# Substitutions in a minibinder against a MaoC-like protein

The target was a MaoC-like domain-containing protein from an Alphaproteobacteria bacterium. Its binding site combined a largely hydrophobic helical surface with the exposed edge of a β-strand.

Target sequence: MTLNEGFPEELPPLSWTLTQEQINAYAEVAGASDPIHIDPEFAKETPLGGTIGQGFLLFAVMTEQITRGLDHPESWLSDGVLDVRFRAPARPGDRLTMRAVRTVLNQDSSGDAATYEVWCEGPDGQRLIDGTTNIPVGAFD

Starting binder, 70 residues: MLLTFEDLKDVVENLKPLADFFKALLSLDSEDWEIVIESVDEDDEDIEVVLKFKNTKTGSSFEIRFYAEK

Computed backbone of the complex, before any changes:
């Protein structure tokens, strides 16, 4: 398998609609149950004006998008780095899309790496999370 | 920004269930992988958190670094 075949120029986007039910289910499983996430009456009175999704719920989905998009996700799991900045909250009802586009691909197998720009698009294309992920080629010739 | 503090509190208080969620989502063997908070750096403008996932049998690891404005 060539380097380009293992690291596509664009990973398949992952889209879904965030719901309060998902936020609540994540809170039960992962313990992320601050009232700003799960209590609409509390959240309504804050400057945010309503409940918001957990940041780590979105990061988890981003890692799912990355690993599902690679032919060999073990490369990312071996020494991968996801480096992202949280920009804005996701809200119940938002249609979200995780995207990843390759910005660097080294064709020399010694020290090769792939770099993707990664982001979560919210309403109107606003980026809620953005950054990069580096994927070493090391276990892969 | 209040989101960052709530996310930090969630991680510190709930690292094990958070880790178990990631392991399930990514189909990682729960016995082989451990997760640690490698660092938390906070200044007046930003919070940076580094989580590291390490495979105790192979030595493989990956990490998530995230930043948020306060």
């Amino acid at each position: 398998m060539t380097l380009n075949e293992g690291f596509p120029e664009e990973l398949p986007p992952l889209s879904w609609t965030l719901t309060q039910e998902q936020i609540n289910a994540y809170a039960e499983v992962a313990g992320a149950s601050d009232p700003i996430h799960i209590d609409p009456e509390f959240a309504k009175e804050t400057p945010l004006g309503g409940t918001i999704g957990q940041g780590f719920l979105l990061f988890a989905v981003m890692t799912e998008q990355i690993t599902r998009g690679l032919d060999h996700p073990e490369s990312w799991l071996s020494d991968g780095v996801l480096d992202v900045r949280f920009r804005a909250p996701a809200r119940p009802g938002d249609r979200l899309t995780m995207r990843a586009v390759r910005t660097v691909l080294n064709q020399d197998s010694s020290g090769d790496a792939a770099t993707y720009e990664v982001w979560c698009e919210g309403p109107d294309g606003q980026r809620l999370i953005d950054g990069t992920t580096n994927i070493p080629v090391g276990a892969f010739d | 920004m209040l989101l960052t503090f709530e996310d930090l509190k969630d991680v510190v208080e709930n690292l094990k269930p958070l880790a178990d969620f990631f392991k399930a989502l990514l189909s990682l063997d729960s016995e082989d992988w451990e997760i640690v908070i490698e660092s938390v750096d906070e200044d007046d403008e930003d919070i940076e958190v580094v989580l590291k996932f390490k495979n105790t049998k192979t030595g493989s690891s990956f990490e998530i670094r995230f930043y948020a404005e306060k």

The binder's helix laid Leu18, Phe21, Phe22, Leu25 and Leu26 across the surface around target Phe56, Ala60 and Thr63. Its third strand formed backbone hydrogen bonds along the target from Ser78 to Phe86. All structures and binding effects described here were computed, not measured.

## Leucine 26 to serine

With serine replacing leucine 26, predicted binding was far weaker than for the starting design. Leucine had rested against target Thr63, and the variant could not be placed reliably on the target. A small polar side chain probably left this patch poorly covered.

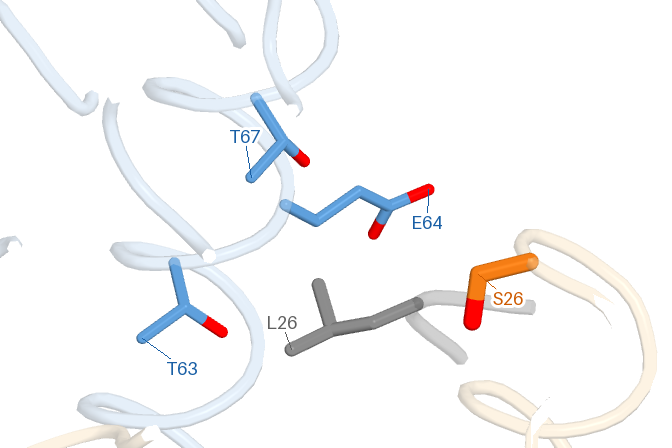
Leucine 26 (gray) to serine (orange), overlaid on the earlier pose, with target Thr63, Glu64 and Thr67 (blue). Only one of the repeated predictions is pictured each time, with dashes for its possible hydrogen bonds; the text follows the consensus of the predictions, so the two can differ.

## Aspartate 10 to isoleucine

Changing aspartate 10 to isoleucine seemed to hurt modelled binding. Aspartate had lain against target Ala32, whereas isoleucine only grazed Gly31 and Asp34, and binder Leu3 lost two of its partners, target Ile52 and Pro89. The loop around target Ala32 may prefer a polar neighbor.

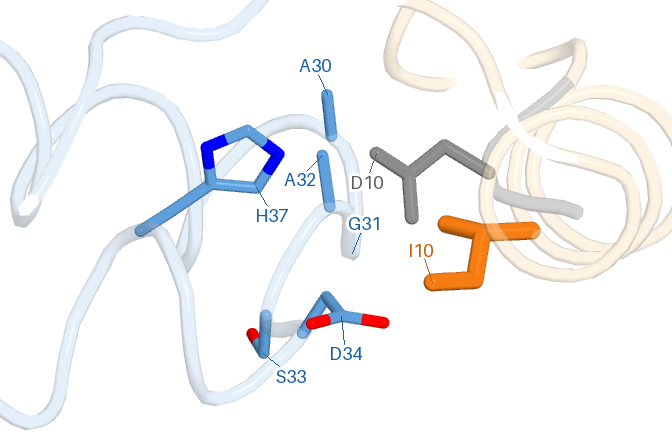
Aspartate 10 to isoleucine, with target Gly31, Ala32 and Asp34.

## Leucine 26 to phenylalanine, arginine 65 to leucine

With phenylalanine 26 and leucine 65, the variant ranked below the starting design in predicted binding. The ring added contacts with target Thr67, Trp76 and Leu77, and Leu65 kept its backbone bonds, but binder Asp46 lost its salt bridge to target Arg85. Neither substitution could be blamed alone.

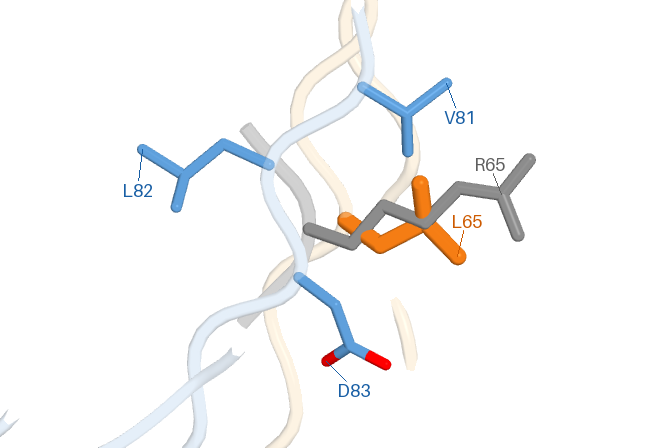
Arginine 65 to leucine, with target Val81, Leu82 and Asp83.

## Serine 61 to glutamine

Serine 61 to glutamine was computed to be unfavorable for binding. Both residues made the same backbone hydrogen bonds to target Ser78 and Asp79, so the contacts did not explain the loss.

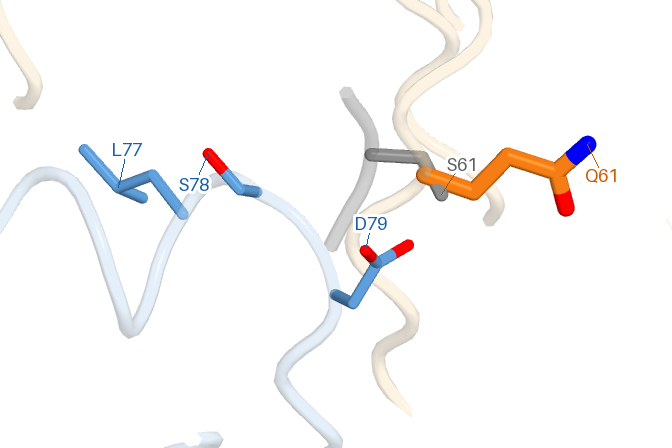
Serine 61 to glutamine, with target Leu77, Ser78 and Asp79.

## Phenylalanine 62 to glutamine

With glutamine replacing phenylalanine 62, the binder was predicted to grip far worse. The ring had nestled against target Trp76, Leu77 and Gly80, and without it no dependable binding arrangement emerged. A flexible polar amide was probably a poor match for that hydrophobic patch.

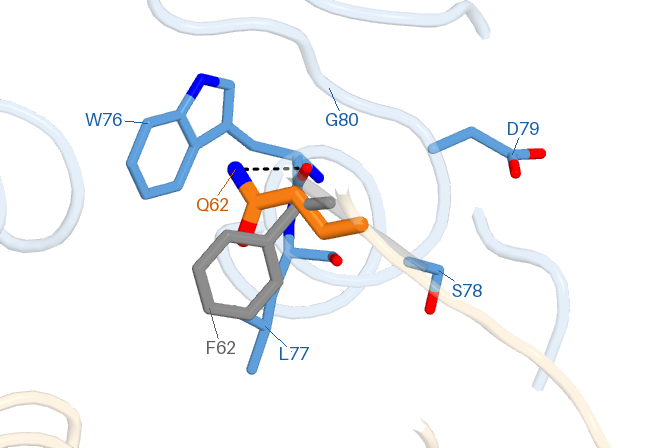
Phenylalanine 62 to glutamine, with target Trp76, Leu77 and Gly80.

## Asparagine 14 to methionine, phenylalanine 66 to tyrosine

For methionine 14 with tyrosine 66, predicted binding fell sharply. Asn14 had hydrogen-bonded to the backbone of target Gly31, and Phe66 had met target Phe56 and Phe59. The variant's placement was uncertain; losing that bond or burying a hydroxyl among aromatic rings could each have contributed.

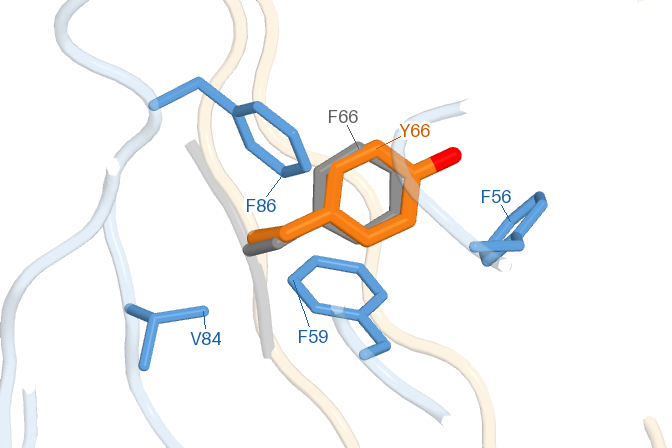
Phenylalanine 66 to tyrosine, with target Phe56, Phe59, Val84 and Phe86.

## Leucine 18 to lysine

With lysine replacing leucine 18, modelled binding was stronger, making this the best design so far. Lysine kept the contact with target Phe56, plausibly through its long hydrocarbon stem. Binder Phe21, Phe22 and Leu25 gained target Leu57, Thr63 and Val61, respectively, although Phe21 left target Val29 and binder Asp7 lost its hydrogen bond to target Gly55. The helix may have settled more snugly.

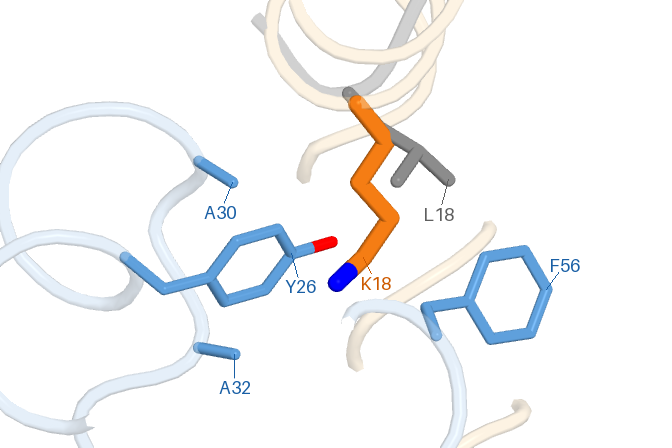
Leucine 18 to lysine, with target Tyr26, Ala30 and Phe56.

## Lysine 18 to arginine, glutamate 63 to aspartate

Introducing arginine 18 and aspartate 63 appeared to hurt predicted binding badly. Arginine touched target Ala32 as well as Phe56, and aspartate kept the backbone bonds to target Gly80 and Leu82. However, binder Leu25 and Leu26 lost target Val61 and Glu64, respectively. Preserving both charges was evidently not enough.

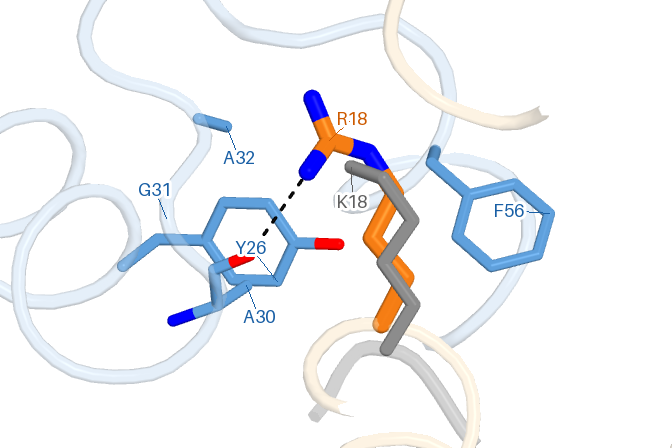
Lysine 18 to arginine, with target Ala30, Ala32 and Phe56.

## Tyrosine 67 to threonine

With threonine replacing tyrosine 67, the variant ranked above the best design so far in predicted binding, and Thr67 was carried forward with Lys18. Both residues bonded to the backbone of target Val84 and Phe86 and leaned on Arg85. The contacts offered no explanation, though threonine's preference for β-strands may have helped.

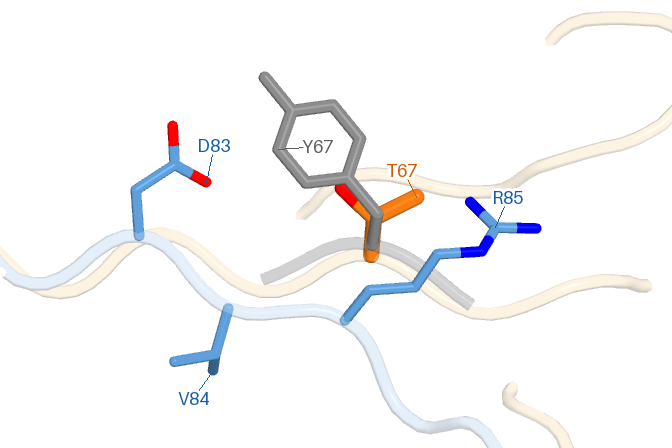
Tyrosine 67 to threonine, with target Asp83, Val84 and Arg85.

## Threonine 4 to glutamate

Threonine 4 to glutamate was strongly unfavorable for computed binding. Threonine had no steady partner, whereas glutamate and binder Met1 both reached target Phe86, and binder Arg65 gained a salt bridge to target Asp83. Placing a carboxylate against a hydrophobic ring may have outweighed these additions.

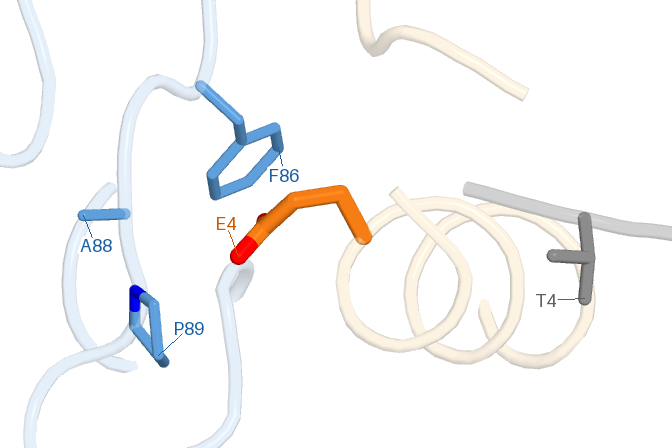
Threonine 4 to glutamate, the old binder overlaid on the new pose, with target Phe86, Ala88 and Pro89.

## Leucine 28 to isoleucine, glutamate 63 to leucine

With isoleucine 28 and leucine 63, the binder was expected to hold the target far less well. Isoleucine only brushed target Leu77, where Leu28 had packed, while Leu63 kept its backbone bonds. The binder shifted, its Asp10 and Asn14 leaving target Ala32 and Gly31. The two substitutions' effects could not be separated.

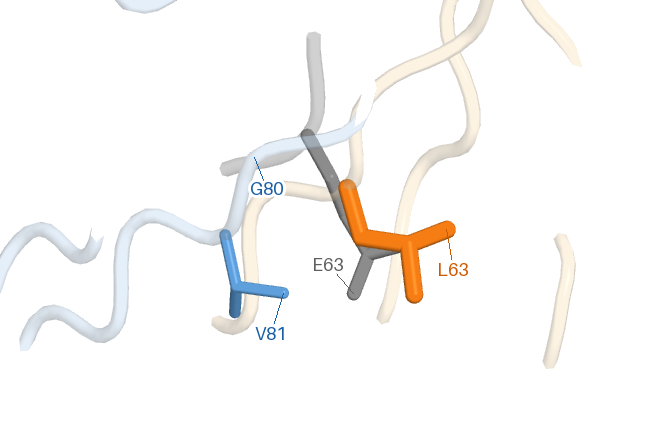
Glutamate 63 to leucine, with target Gly80 and Val81.

## Serine 60 to asparagine

For serine 60 to asparagine, predicted binding stayed about level, and serine was retained. Either small polar residue sat against target Ser78, suggesting some tolerance here.

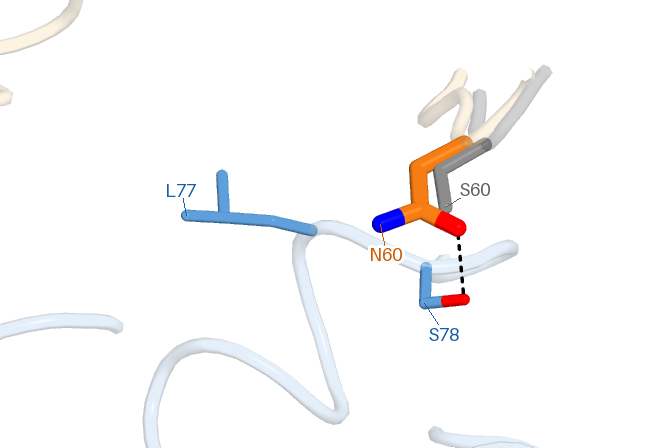
Serine 60 to asparagine, with target Leu77 and Ser78.

## Aspartate 7 to tryptophan, asparagine 14 to glutamine

With tryptophan 7 and glutamine 14 in place, computed binding was far weaker than for the best design so far. Tryptophan removed a negative charge near target Asp34 and reached His37, Gly55 and Phe86, while glutamine still touched target Gly31. Yet binder Pro17 left target Ala30, and Lys18 lost both its hydrogen bond to that residue's backbone and its contact with target Phe56. The added bulk may have unseated the helix.

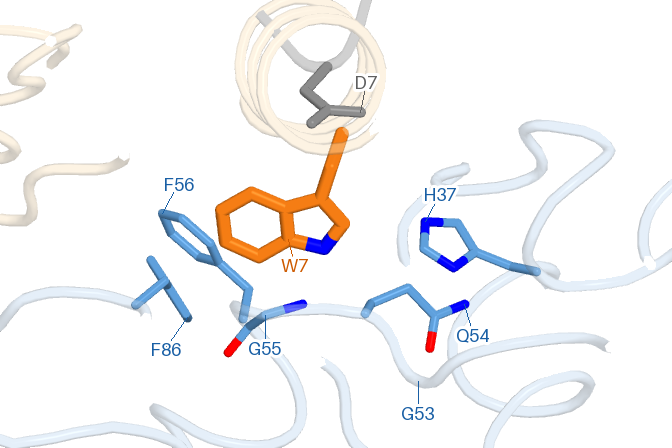
Aspartate 7 to tryptophan, the old binder overlaid on the new pose, with target His37, Gly55 and Phe86.

## Phenylalanine 21 to leucine

Changing phenylalanine 21 to leucine seemed to hurt modelled binding greatly. The ring had spanned target Tyr26, Leu57 and Ala60, but leucine reached only Tyr26. This position apparently needed reach as well as hydrophobicity.

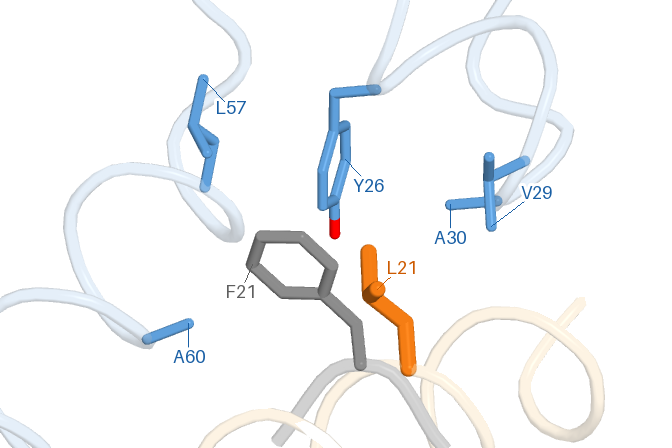
Phenylalanine 21 to leucine, with target Tyr26, Leu57 and Ala60.

## Phenylalanine 62 to tyrosine

With tyrosine replacing phenylalanine 62, the variant was predicted to rank far below the best design so far. Tyrosine kept the ring's partners and added a hydrogen bond to target Trp76, but the binder moved, losing helix contacts with target Ala30, Gly31 and Ala32. As with glutamine, a polar group seemed hard to accommodate here.

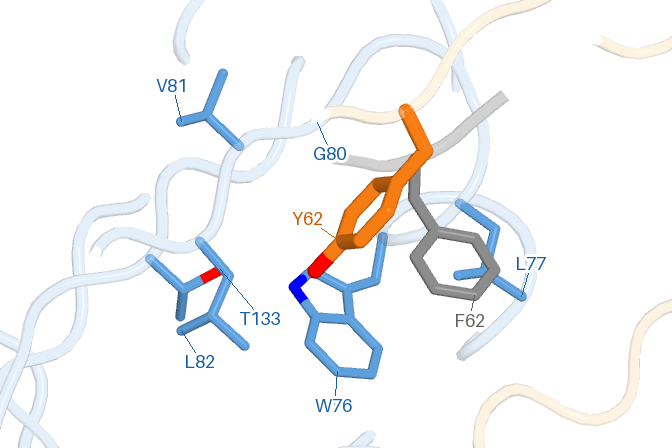
Phenylalanine 62 to tyrosine, with target Trp76, Leu77 and Gly80.

## Methionine 1 to histidine, leucine 26 to methionine

Histidine 1 with methionine 26 was favorable for predicted binding, and both were kept. Position 1 had no stable target contact before or after. Met26 retained target Thr63 and Thr67 and exchanged Glu64 for Trp76; elsewhere, binder Asn14 gained target Ala30, and Ser61 lost its backbone bond to target Ser78. Methionine's flexible reach was a plausible cause, but it was not tested alone.

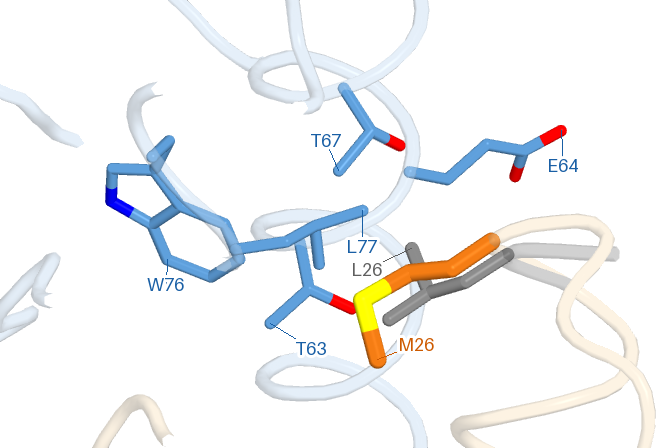
Leucine 26 to methionine, with target Thr63, Thr67 and Trp76.

## Phenylalanine 21 to tyrosine

With tyrosine replacing phenylalanine 21, the binder's modelled grip worsened. The ring still met target Tyr26, Leu57 and Ala60, but binder Asp10 and Asn14 no longer rested on target Ala32 and Ala30. The extra hydroxyl may have nudged the helix.

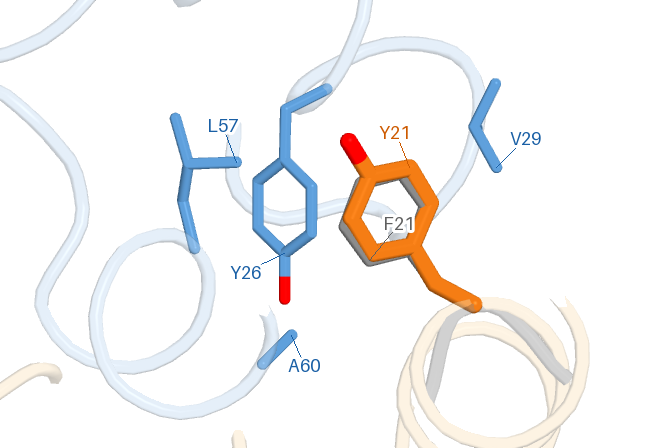
Phenylalanine 21 to tyrosine, with target Tyr26, Leu57 and Ala60.

## What the target wanted from a binder

The best design overall carried His1, Lys18, Met26 and Thr67. It was predicted to bind far better than the starting design, with a confidently modelled interface.

Final sequence: HLLTFEDLKDVVENLKPKADFFKALMSLDSEDWEIVIESVDEDDEDIEVVLKFKNTKTGSSFEIRFTAEK

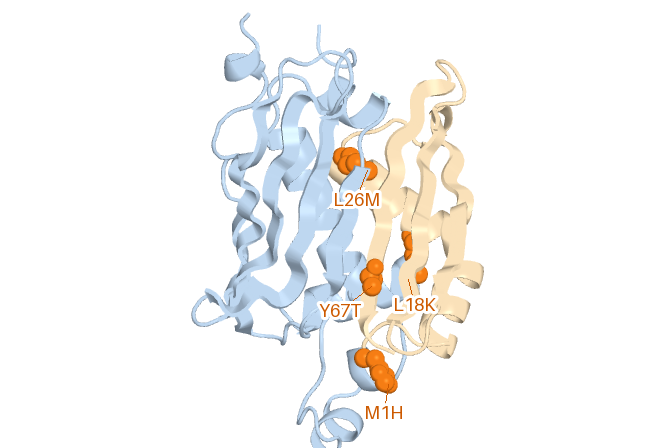
The final complex, with the target pale blue, the binder pale orange and the substituted side chains as orange spheres.

The predictions favored a hydrophobic binder face, with Phe21 against target Tyr26, Leu57 and Ala60, Phe62 against target Trp76 and Leu77, and Phe22 and Phe66 over target Phe56 and Phe59. Position 26 did best with a sizeable nonaromatic, nonpolar side chain. Lysine suited position 18, where it could both touch target Phe56 and hydrogen-bond to the backbone of Ala30, and aspartate suited position 10.

Along the target's strand edge, the favored designs paired backbones through binder positions 61, 63, 65 and 67, preferring serine at 61 and threonine at 67, and kept the salt bridge from Asp46 to target Arg85. The predictions argued against polar groups at 21, 26 or 62, a smaller side chain at 21, and a negative charge beside target Phe86. They also disfavored new contacts that came at the cost of the helix's hold on target Ala30 to Ala32.